An aspartate on one of the target's helices, flanked by tyrosine, leucine and methionine side chains, marks this site on the dATP/dGTP diphosphohydrolase N-terminal domain-containing protein. The binder is a 125-residue nanobody. Nothing here is measured: every structure and outcome comes from a prediction model.

Target sequence: MSTKTKMKPLPKWFNGDVYPKGGTVENIFTGEPAELNANELSMYDLIMGLTMILERTGYRSEKLMKDHRRGLDWFRRANALAYMILLD

Starting nanobody: QVQLVESGGGSVQAGGSLRLSCAASGTTDSVFAYGWFRQAPGKEREGVAALRTVDGRTYYADSVKGRFTVSLDNAKNTVYLQMNSLKPEDTALYYCAASDRFLVFGIDPDSFSYWGQGTQVTVSA

This is the structural model for those sequences.
Amino acid sequence: MSTKTKMKPLPKWFNGDVYPKGGTVENIFTGEPAELNANELSMYDLIMGLTMILERTGYRSEKLMKDHRRGLDWFRRANALAYMILLD
Amino acid sequence: QVQLVESGGGSVQAGGSLRLSCAASGTTDSVFAYGWFRQAPGKEREGVAALRTVDGRTYYADSVKGRFTVSLDNAKNTVYLQMNSLKPEDTALYYCAASDRFLVFGIDPDSFSYWGQGTQVTVSA
Repeated sequence: MSTKTKMKPLPKWFNGDVYPKGGTVENIFTGEPAELNANELSMYDLIMGLTMILERTGYRSEKLMKDHRRGLDWFRRANALAYMILLD
Repeated sequence: QVQLVESGGGSVQAGGSLRLSCAASGTTDSVFAYGWFRQAPGKEREGVAALRTVDGRTYYADSVKGRFTVSLDNAKNTVYLQMNSLKPEDTALYYCAASDRFLVFGIDPDSFSYWGQGTQVTVSA
């Protein structure tokens, strides 16, 4: 049995950049690393971008807040351990 | 979308200084890095300097460290490149670039999605 779970497809609403490969990212506050596959890396980039935009704009965009919640929900289901390290 | 307009290029003698400006407009709240790149005739485009908007961290090519400074005026959405102690080797077309990706590291041109038209810098001996 493969030690790597099948990569969860990005949802149709996804409008961020799609990375061809995964990689290691670190929590920006703690430095703790997490390994992400290509789609998880792509969604993490979108989630963090949305977080920064929402902070800069005072959390007023209903569309961006919806996308942010949907992204978090997708990521939690895709990789719960990485979610705990990077996004909790 | 982000629009970038460079200015400040020109001709200067070696040892001189120039300051390039890049006015950013559009969805600039989505910009997580600004960069300066240059391309001399017959050479590949190379990264010169970059600034991350999240924390203000800067990156420089070894060839310009100590001579060039990148900065951002958030109120004006304007990025600057102060170029001191210019050498003939600095002659190139200089581009301003911006990234809407949170995952931007260093001065790799592949990380930048928006580009200006370029401004020429010519340094004579």

Numbering is sequential along each chain, with no antibody scheme applied. That aspartate is Asp45, and a nearby target loop carries Asp17 and Tyr19. Each trial mutates the incumbent, the best design so far.

## Trial 1: T53M+V54R+R101N

In CDR2, Thr53 hydrogen-bonds to target Arg56 and Val54 rests on target Met52. CDR3's Arg101 lies against target Tyr19 and forms a salt bridge with Asp17. The predicted verdict on replacing all three is detrimental. No reliable pose emerges, and the causes cannot be separated.

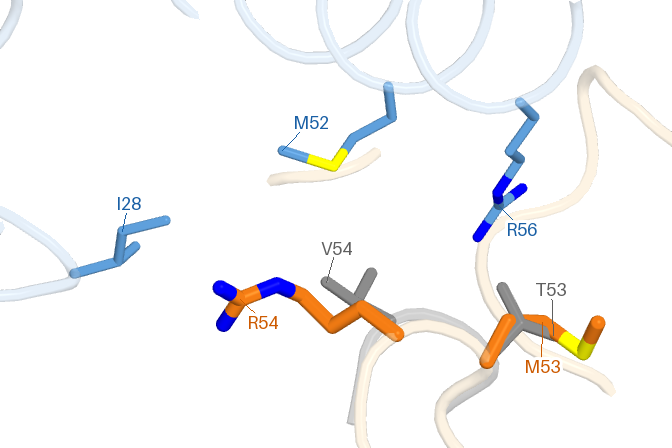
V54R and T53M laid onto the earlier pose near target Met52 and Arg56, with old side chains gray, new ones orange and target residues blue. Each close-up shows one of several predicted models, with close polar atoms joined by dashes; the description keeps to bonds found in a majority of the models.

## Trial 2: D29A+V31E+L103Q

CDR1's Asp29 and Val31 make backbone hydrogen bonds to target Arg56, while CDR3's Leu103 nestles among target Tyr19, Leu41, Tyr44 and Asp45. Compared with the incumbent, the variant produces looser predicted binding. Its placement is uncertain. A polar glutamine may suit that largely hydrophobic pocket poorly, though it is not tested alone.

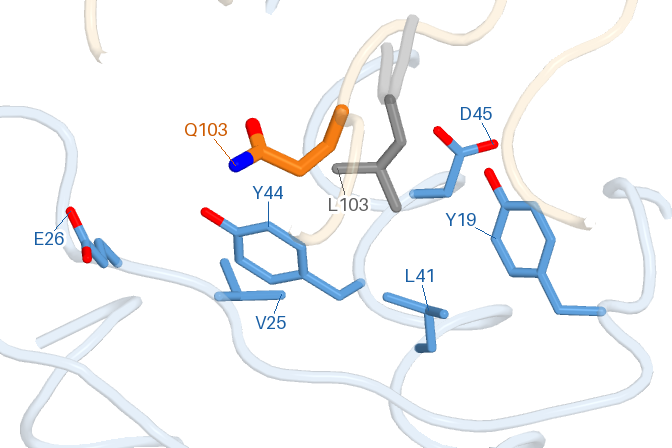
L103Q with target Tyr19, Leu41, Tyr44 and Asp45.

## Trial 3: F32H

CDR1's Phe32 covers target Gly49, Met52, Ile53 and Arg56. With histidine there, modelled binding is weaker than the incumbent's. The model finds no convincing pose, perhaps because a smaller, polar ring covers this greasy helix face less well.

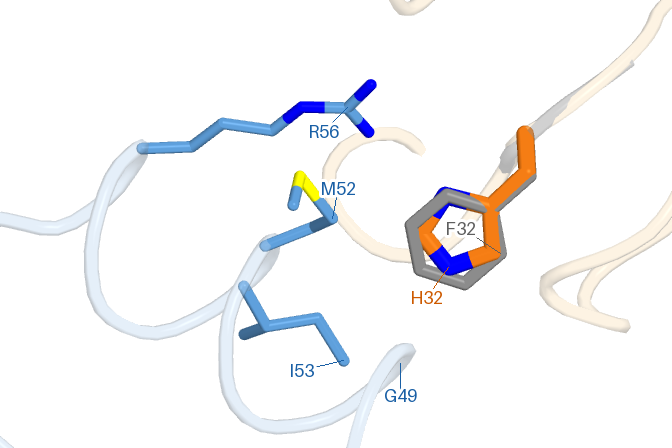
F32H laid onto the earlier pose, with target Gly49, Met52, Ile53 and Arg56.

## Trial 4: D29L+S30L+V54I

Binder Asp29 touches target Arg56 and Thr57, Ser30 sits on target Ile53, and Val54 on target Met52. Taken together, the mutations appear to favor predicted binding greatly, and the variant becomes the incumbent. Binder Leu29 keeps the backbone bond to Arg56 and now leans on that residue, while Leu30 and Ile54 retain their predecessors' partners. Extra hydrophobic surface plausibly helps, but no single mutation can be credited.

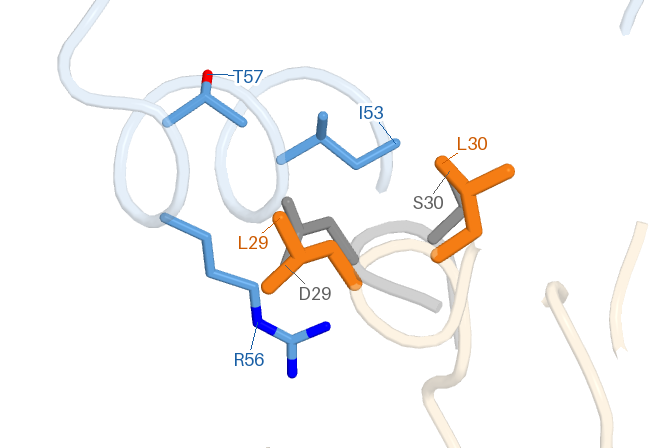
D29L and S30L with target Ile53, Arg56 and Thr57.

## Trial 5: D100K

CDR3's Asp100 lies close to the like charge of target Asp17. Provided lysine is present, the binder's hold is expected to tighten greatly, so D100K is carried forward. Lys100 lies against Asp17, and relief of repulsion is the likely benefit.

The pose also shifts. Binder Leu29 gives up its bond to target Arg56 and reaches Leu64, Leu30 moves from target Ile53 to Asn15 and Leu46, and Phe32 leaves target Met52.

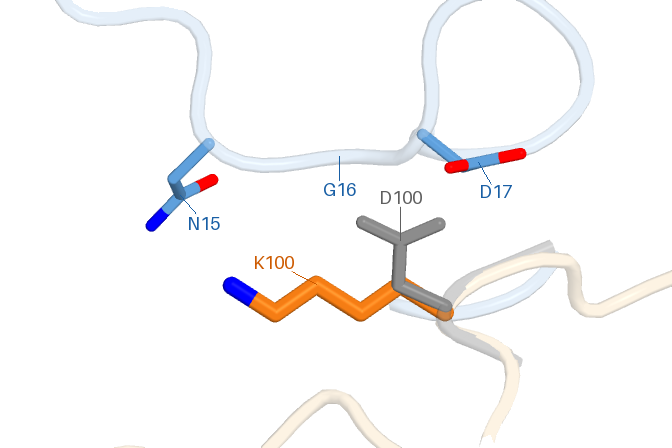
D100K, with the old binder laid onto the new pose, beside target Asn15, Gly16 and Asp17.

## Trial 6: I54D+K100V+L103A

Binder Ile54 contacts target Met52 and Arg56, Lys100 meets target Asp17, and Leu103 packs against target Tyr44 and Asp45. The computed verdict is strongly detrimental. Binder Asp54 only grazes its neighbors, Val100 has no steady partner, and Ala103 keeps just the backbone bond to Asp45. Any of these losses could matter.

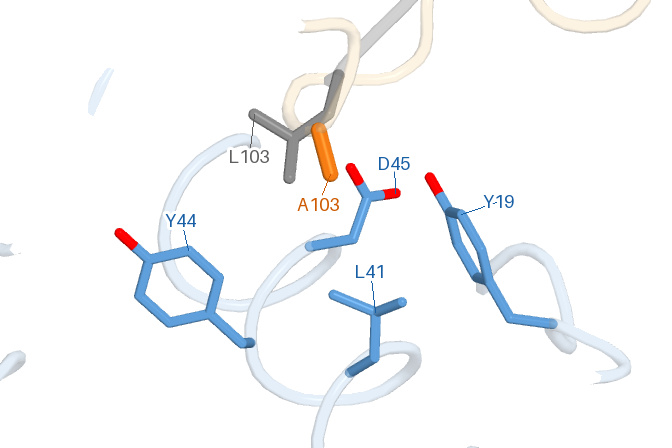
L103A with target Tyr19, Leu41, Tyr44 and Asp45.

## Trial 7: L29F

Binder Leu29 rests on target Leu64. L29F produces looser predicted binding than the incumbent. The ring merely brushes target Ile53 and Leu64, and binder Leu30 loses target Leu46. A rigid aromatic seems to fit here less well than an aliphatic chain.

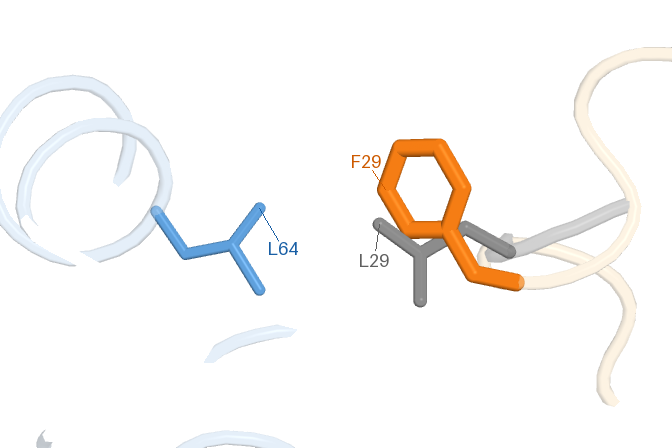
L29F beside target Leu64.

## Trial 8: L103R

Binder Leu103 packs against target Tyr44 and Asp45. The arginine variant's modelled binding is far weaker than the incumbent's. The backbone bond to Asp45 survives, but no salt bridge forms, the packing disappears, and the CDR1 leucines lose their partners. Despite its acid, this pocket seems to prefer a nonpolar occupant.

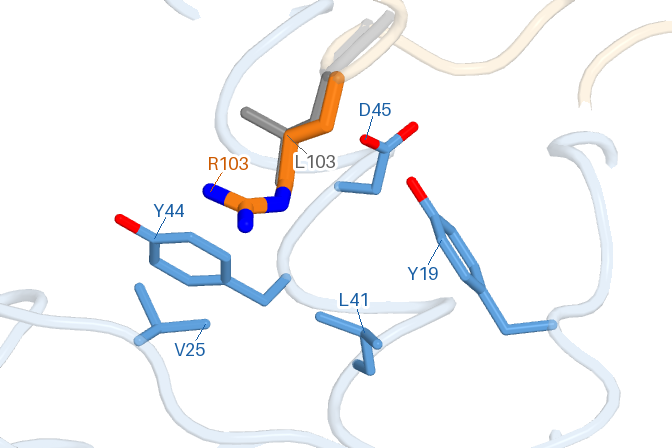
L103R with target Tyr19, Leu41, Tyr44 and Asp45.

## Trial 9: I54A

Binder Ile54 touches target Met52 and Arg56, with a backbone bond to the latter. Taken on its own, I54A appears binding-neutral in the model, and the incumbent stays. Alanine loses Arg56 but still reaches Met52, which binder Phe32 also regains. Bulk at position 54 looks dispensable in this pose.

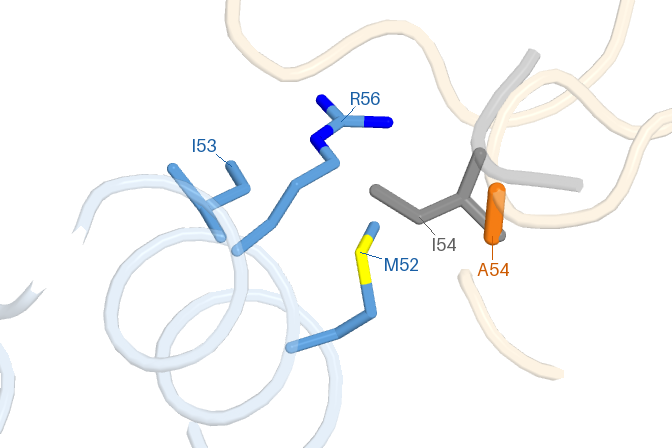
I54A with target Met52, Ile53 and Arg56.

## Trial 10: L103N

Binder Leu103 both packs in the pocket and bonds to target Asp45 through its backbone. With asparagine present, the hold is predicted to loosen sharply. Asn103 adds a hydrogen bond to Asp45 but no longer packs on it or on Tyr44. The polar bond apparently cannot repay the lost hydrophobic contact.

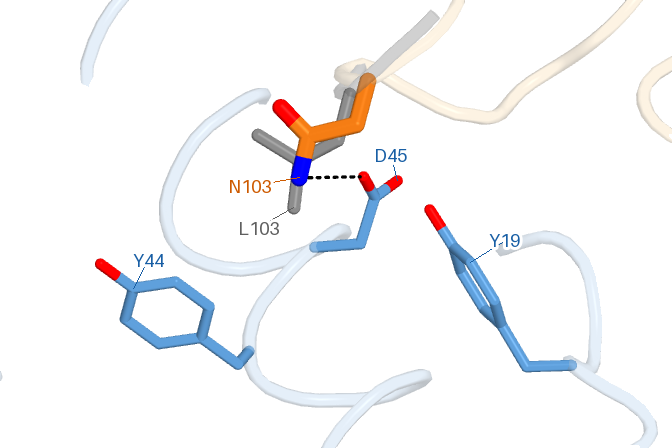
L103N with target Tyr19, Tyr44 and Asp45.

## Trial 11: L29S+L30F+R101Y

Binder Leu29 touches target Leu64, Leu30 touches target Asn15 and Leu46, and Arg101 engages target Asp17 and Tyr19. The predicted verdict is strongly detrimental. No dependable pose remains, so the blame cannot be divided between CDR1 and CDR3.

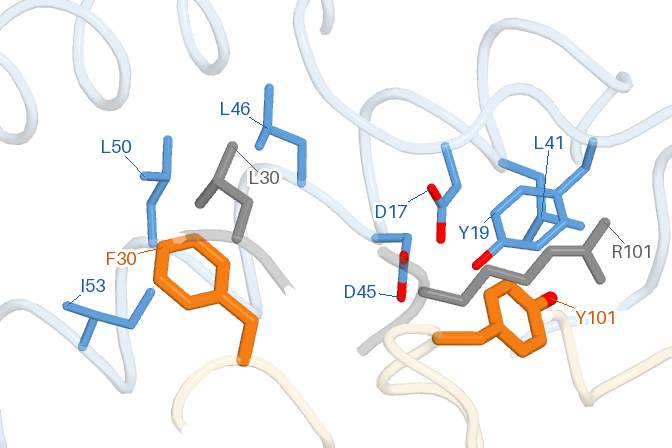
R101Y and L30F with target Asp17, Tyr19, Leu46 and Ile53.

## Trial 12: L103F

Binder Leu103 sits against target Tyr44 and Asp45. L103F produces predicted binding equivalent to that of the incumbent, which is retained. Phenylalanine preserves the packing and backbone bond and also reaches target Met48. The pocket seems to have room for a larger nonpolar group without rewarding it.

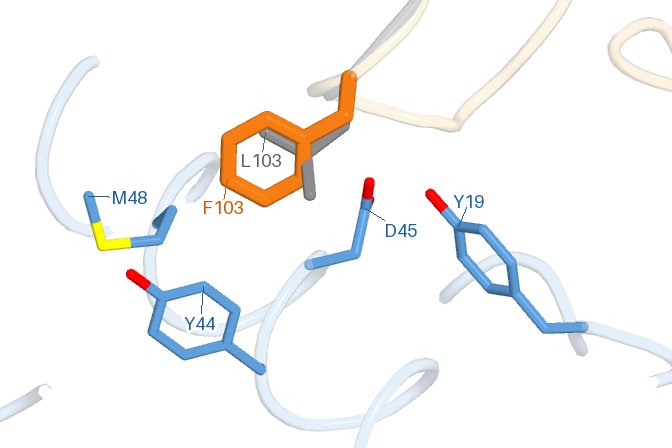
L103F with target Tyr19, Tyr44, Asp45 and Met48.

## Trial 13: F32Q+I54T+K100R

Binder Phe32 covers target Gly49 and Ile53, Ile54 meets target Met52 and Arg56, and Lys100 adjoins target Asp17. This variant's computed binding is far weaker than the incumbent's. Binder Arg100 hydrogen-bonds to target Asn15 and Asp17, but Gln32 and Thr54 scarcely reach the helix. Losing the ring is a plausible cause, given F32H, though it is not isolated here.

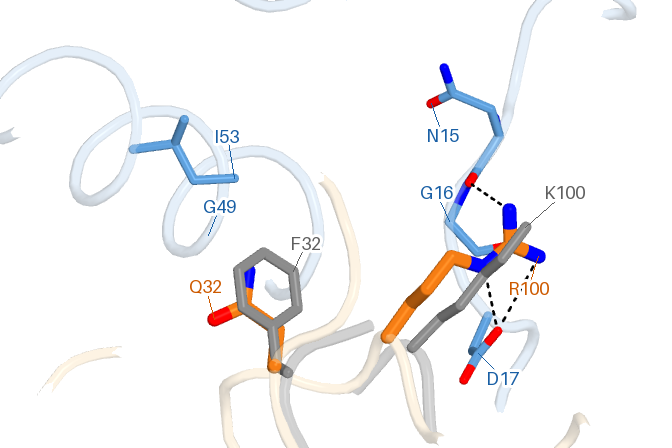
K100R and F32Q with target Asn15, Asp17, Gly49 and Ile53.

## Trial 14: L103Y

Binder Leu103 contacts target Tyr44 and Asp45. By itself, L103Y appears to disfavor predicted binding strongly. Tyr103 packs only on target Met48 and loses the backbone bond to Asp45, while binder Arg101 loses its salt bridge. Since phenylalanine is tolerated, the hydroxyl is the likely trouble.

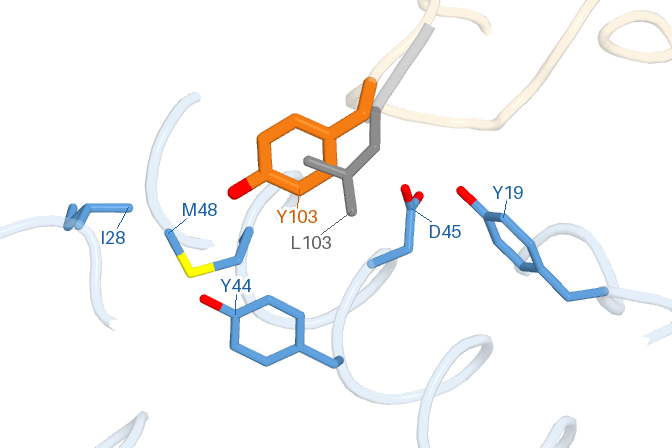
L103Y with target Tyr19, Tyr44, Asp45 and Met48.

## Trial 15: A33Q

CDR1's Ala33 has no steady contact with the target. With glutamine present, the hold is expected to tighten, and A33Q joins the incumbent. Gln33 has no steady partner either. Elsewhere, binder Lys100 gains a backbone bond to target Asp17 and Leu103 reaches target Met48, while Leu30's contact with target Leu46 and the Arg101 salt bridge lapse. The effect may be indirect, as the contacts do not clearly explain it.

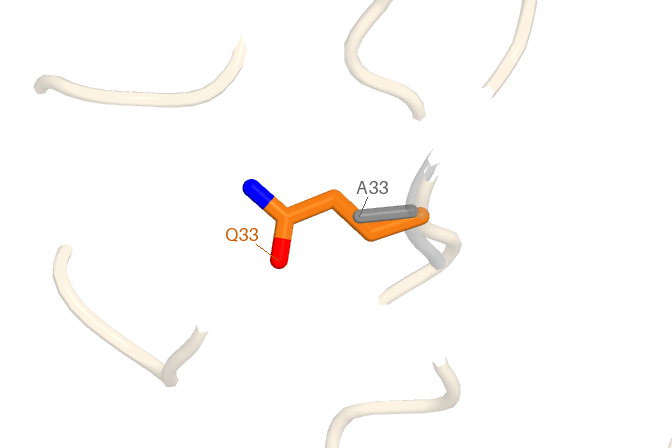
A33Q, with no target residue close enough to draw.

## Trial 16: K100H

Binder Lys100 now lies along target Gly16 and Asp17 and hydrogen-bonds to the backbone of Asn15. The modelled verdict on histidine is strongly detrimental. His100 keeps the Gly16 and Asp17 contacts but misses Asn15, even as binder Ser99 gains a bond to Asp17. Lysine's reach and positive charge probably both count.

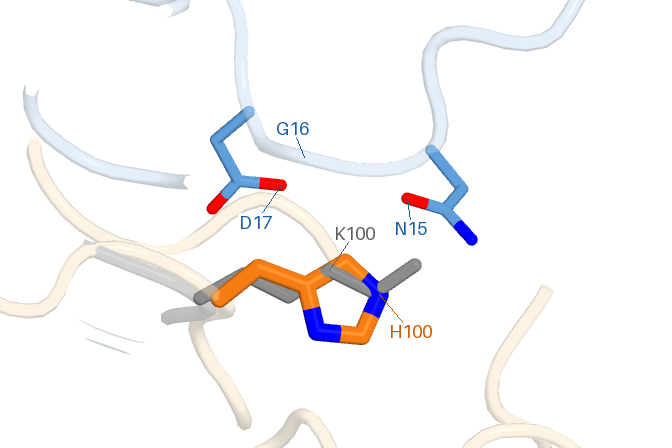
K100H with target Asn15, Gly16 and Asp17.

## Trial 17: L29M

Binder Leu29 touches target Ile53 and Leu64. L29M produces about the same predicted binding, so leucine stays. Methionine keeps only the Leu64 contact, suggesting that a flexible nonpolar chain there is enough.

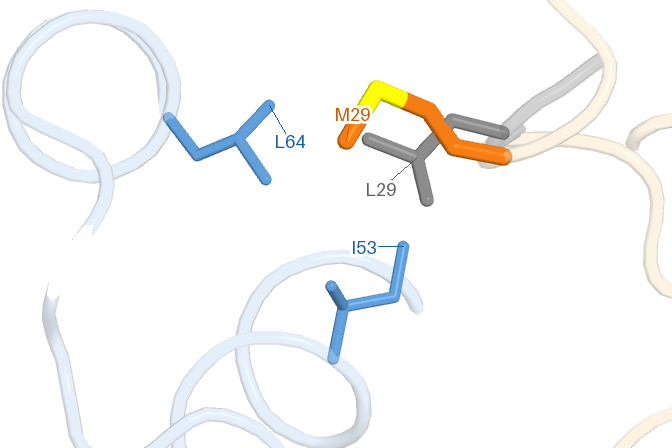
L29M with target Ile53 and Leu64.

## Trial 18: L103T+S113L+Y114L

In CDR3, Leu103 packs on target Tyr44, Asp45 and Met48, Ser113 hydrogen-bonds to target Asp17, and Tyr114 skims that same acid. The variant's predicted binding is far weaker than the incumbent's. Binder Thr103 adds hydrogen bonds to target Tyr19 and Asp45 but loses Met48. Leu113 touches Asp17 without bonding, and Leu114 has no steady partner. A polar group in the pocket and a greasy one by the acid may both hurt.

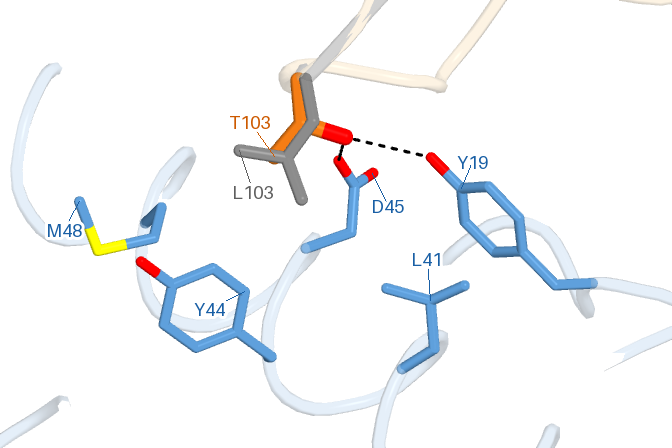
L103T with target Tyr19, Tyr44, Asp45 and Met48.

## What the target wants

The best design overall comes from trial 15 and carries D29L+S30L+A33Q+V54I+D100K. It is predicted to bind far better than the starting nanobody, with a confidently modelled interface.

Final sequence: QVQLVESGGGSVQAGGSLRLSCAASGTTLLVFQYGWFRQAPGKEREGVAALRTIDGRTYYADSVKGRFTVSLDNAKNTVYLQMNSLKPEDTALYYCAASKRFLVFGIDPDSFSYWGQGTQVTVSA

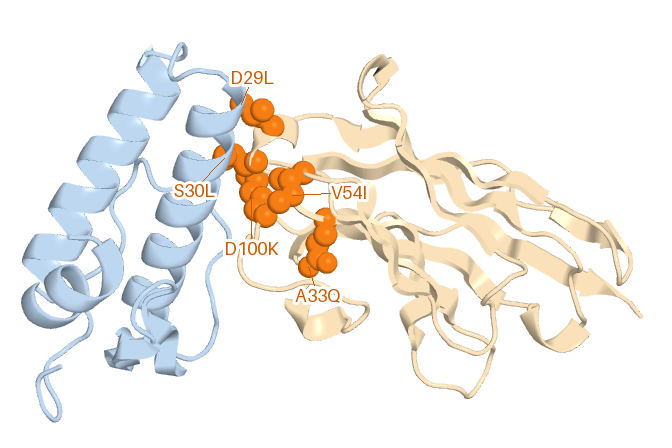
The final complex, with the target pale blue, the binder pale orange and side chains that differ from the start as orange spheres.

The predictions favor a binder anchored at target Asp45 by backbone bonds from Phe102 and Leu103. Binder Phe102 also covers target Met48, Gly49 and Met52, though it is never varied. Position 103 needs a sizeable nonpolar side chain, leucine or phenylalanine, against target Tyr44. Arginine, asparagine and tyrosine are to be avoided there, even when they offer charge or hydrogen bonding.

At the target's Asn15–Asp17 loop, the predictions favor lysine at binder position 100 over aspartate or histidine. Binder Arg101 and Ser113 also engage Asp17, but neither is tested alone.

Along the target's helices, they favor phenylalanine at binder position 32 and leucine or methionine, rather than an aromatic ring, at 29. Binder Leu30 is retained without an isolated test, position 54 tolerates alanine, and Gln33 helps without a steady contact of its own. The main thing to avoid is trading hydrophobic packing for polar side chains.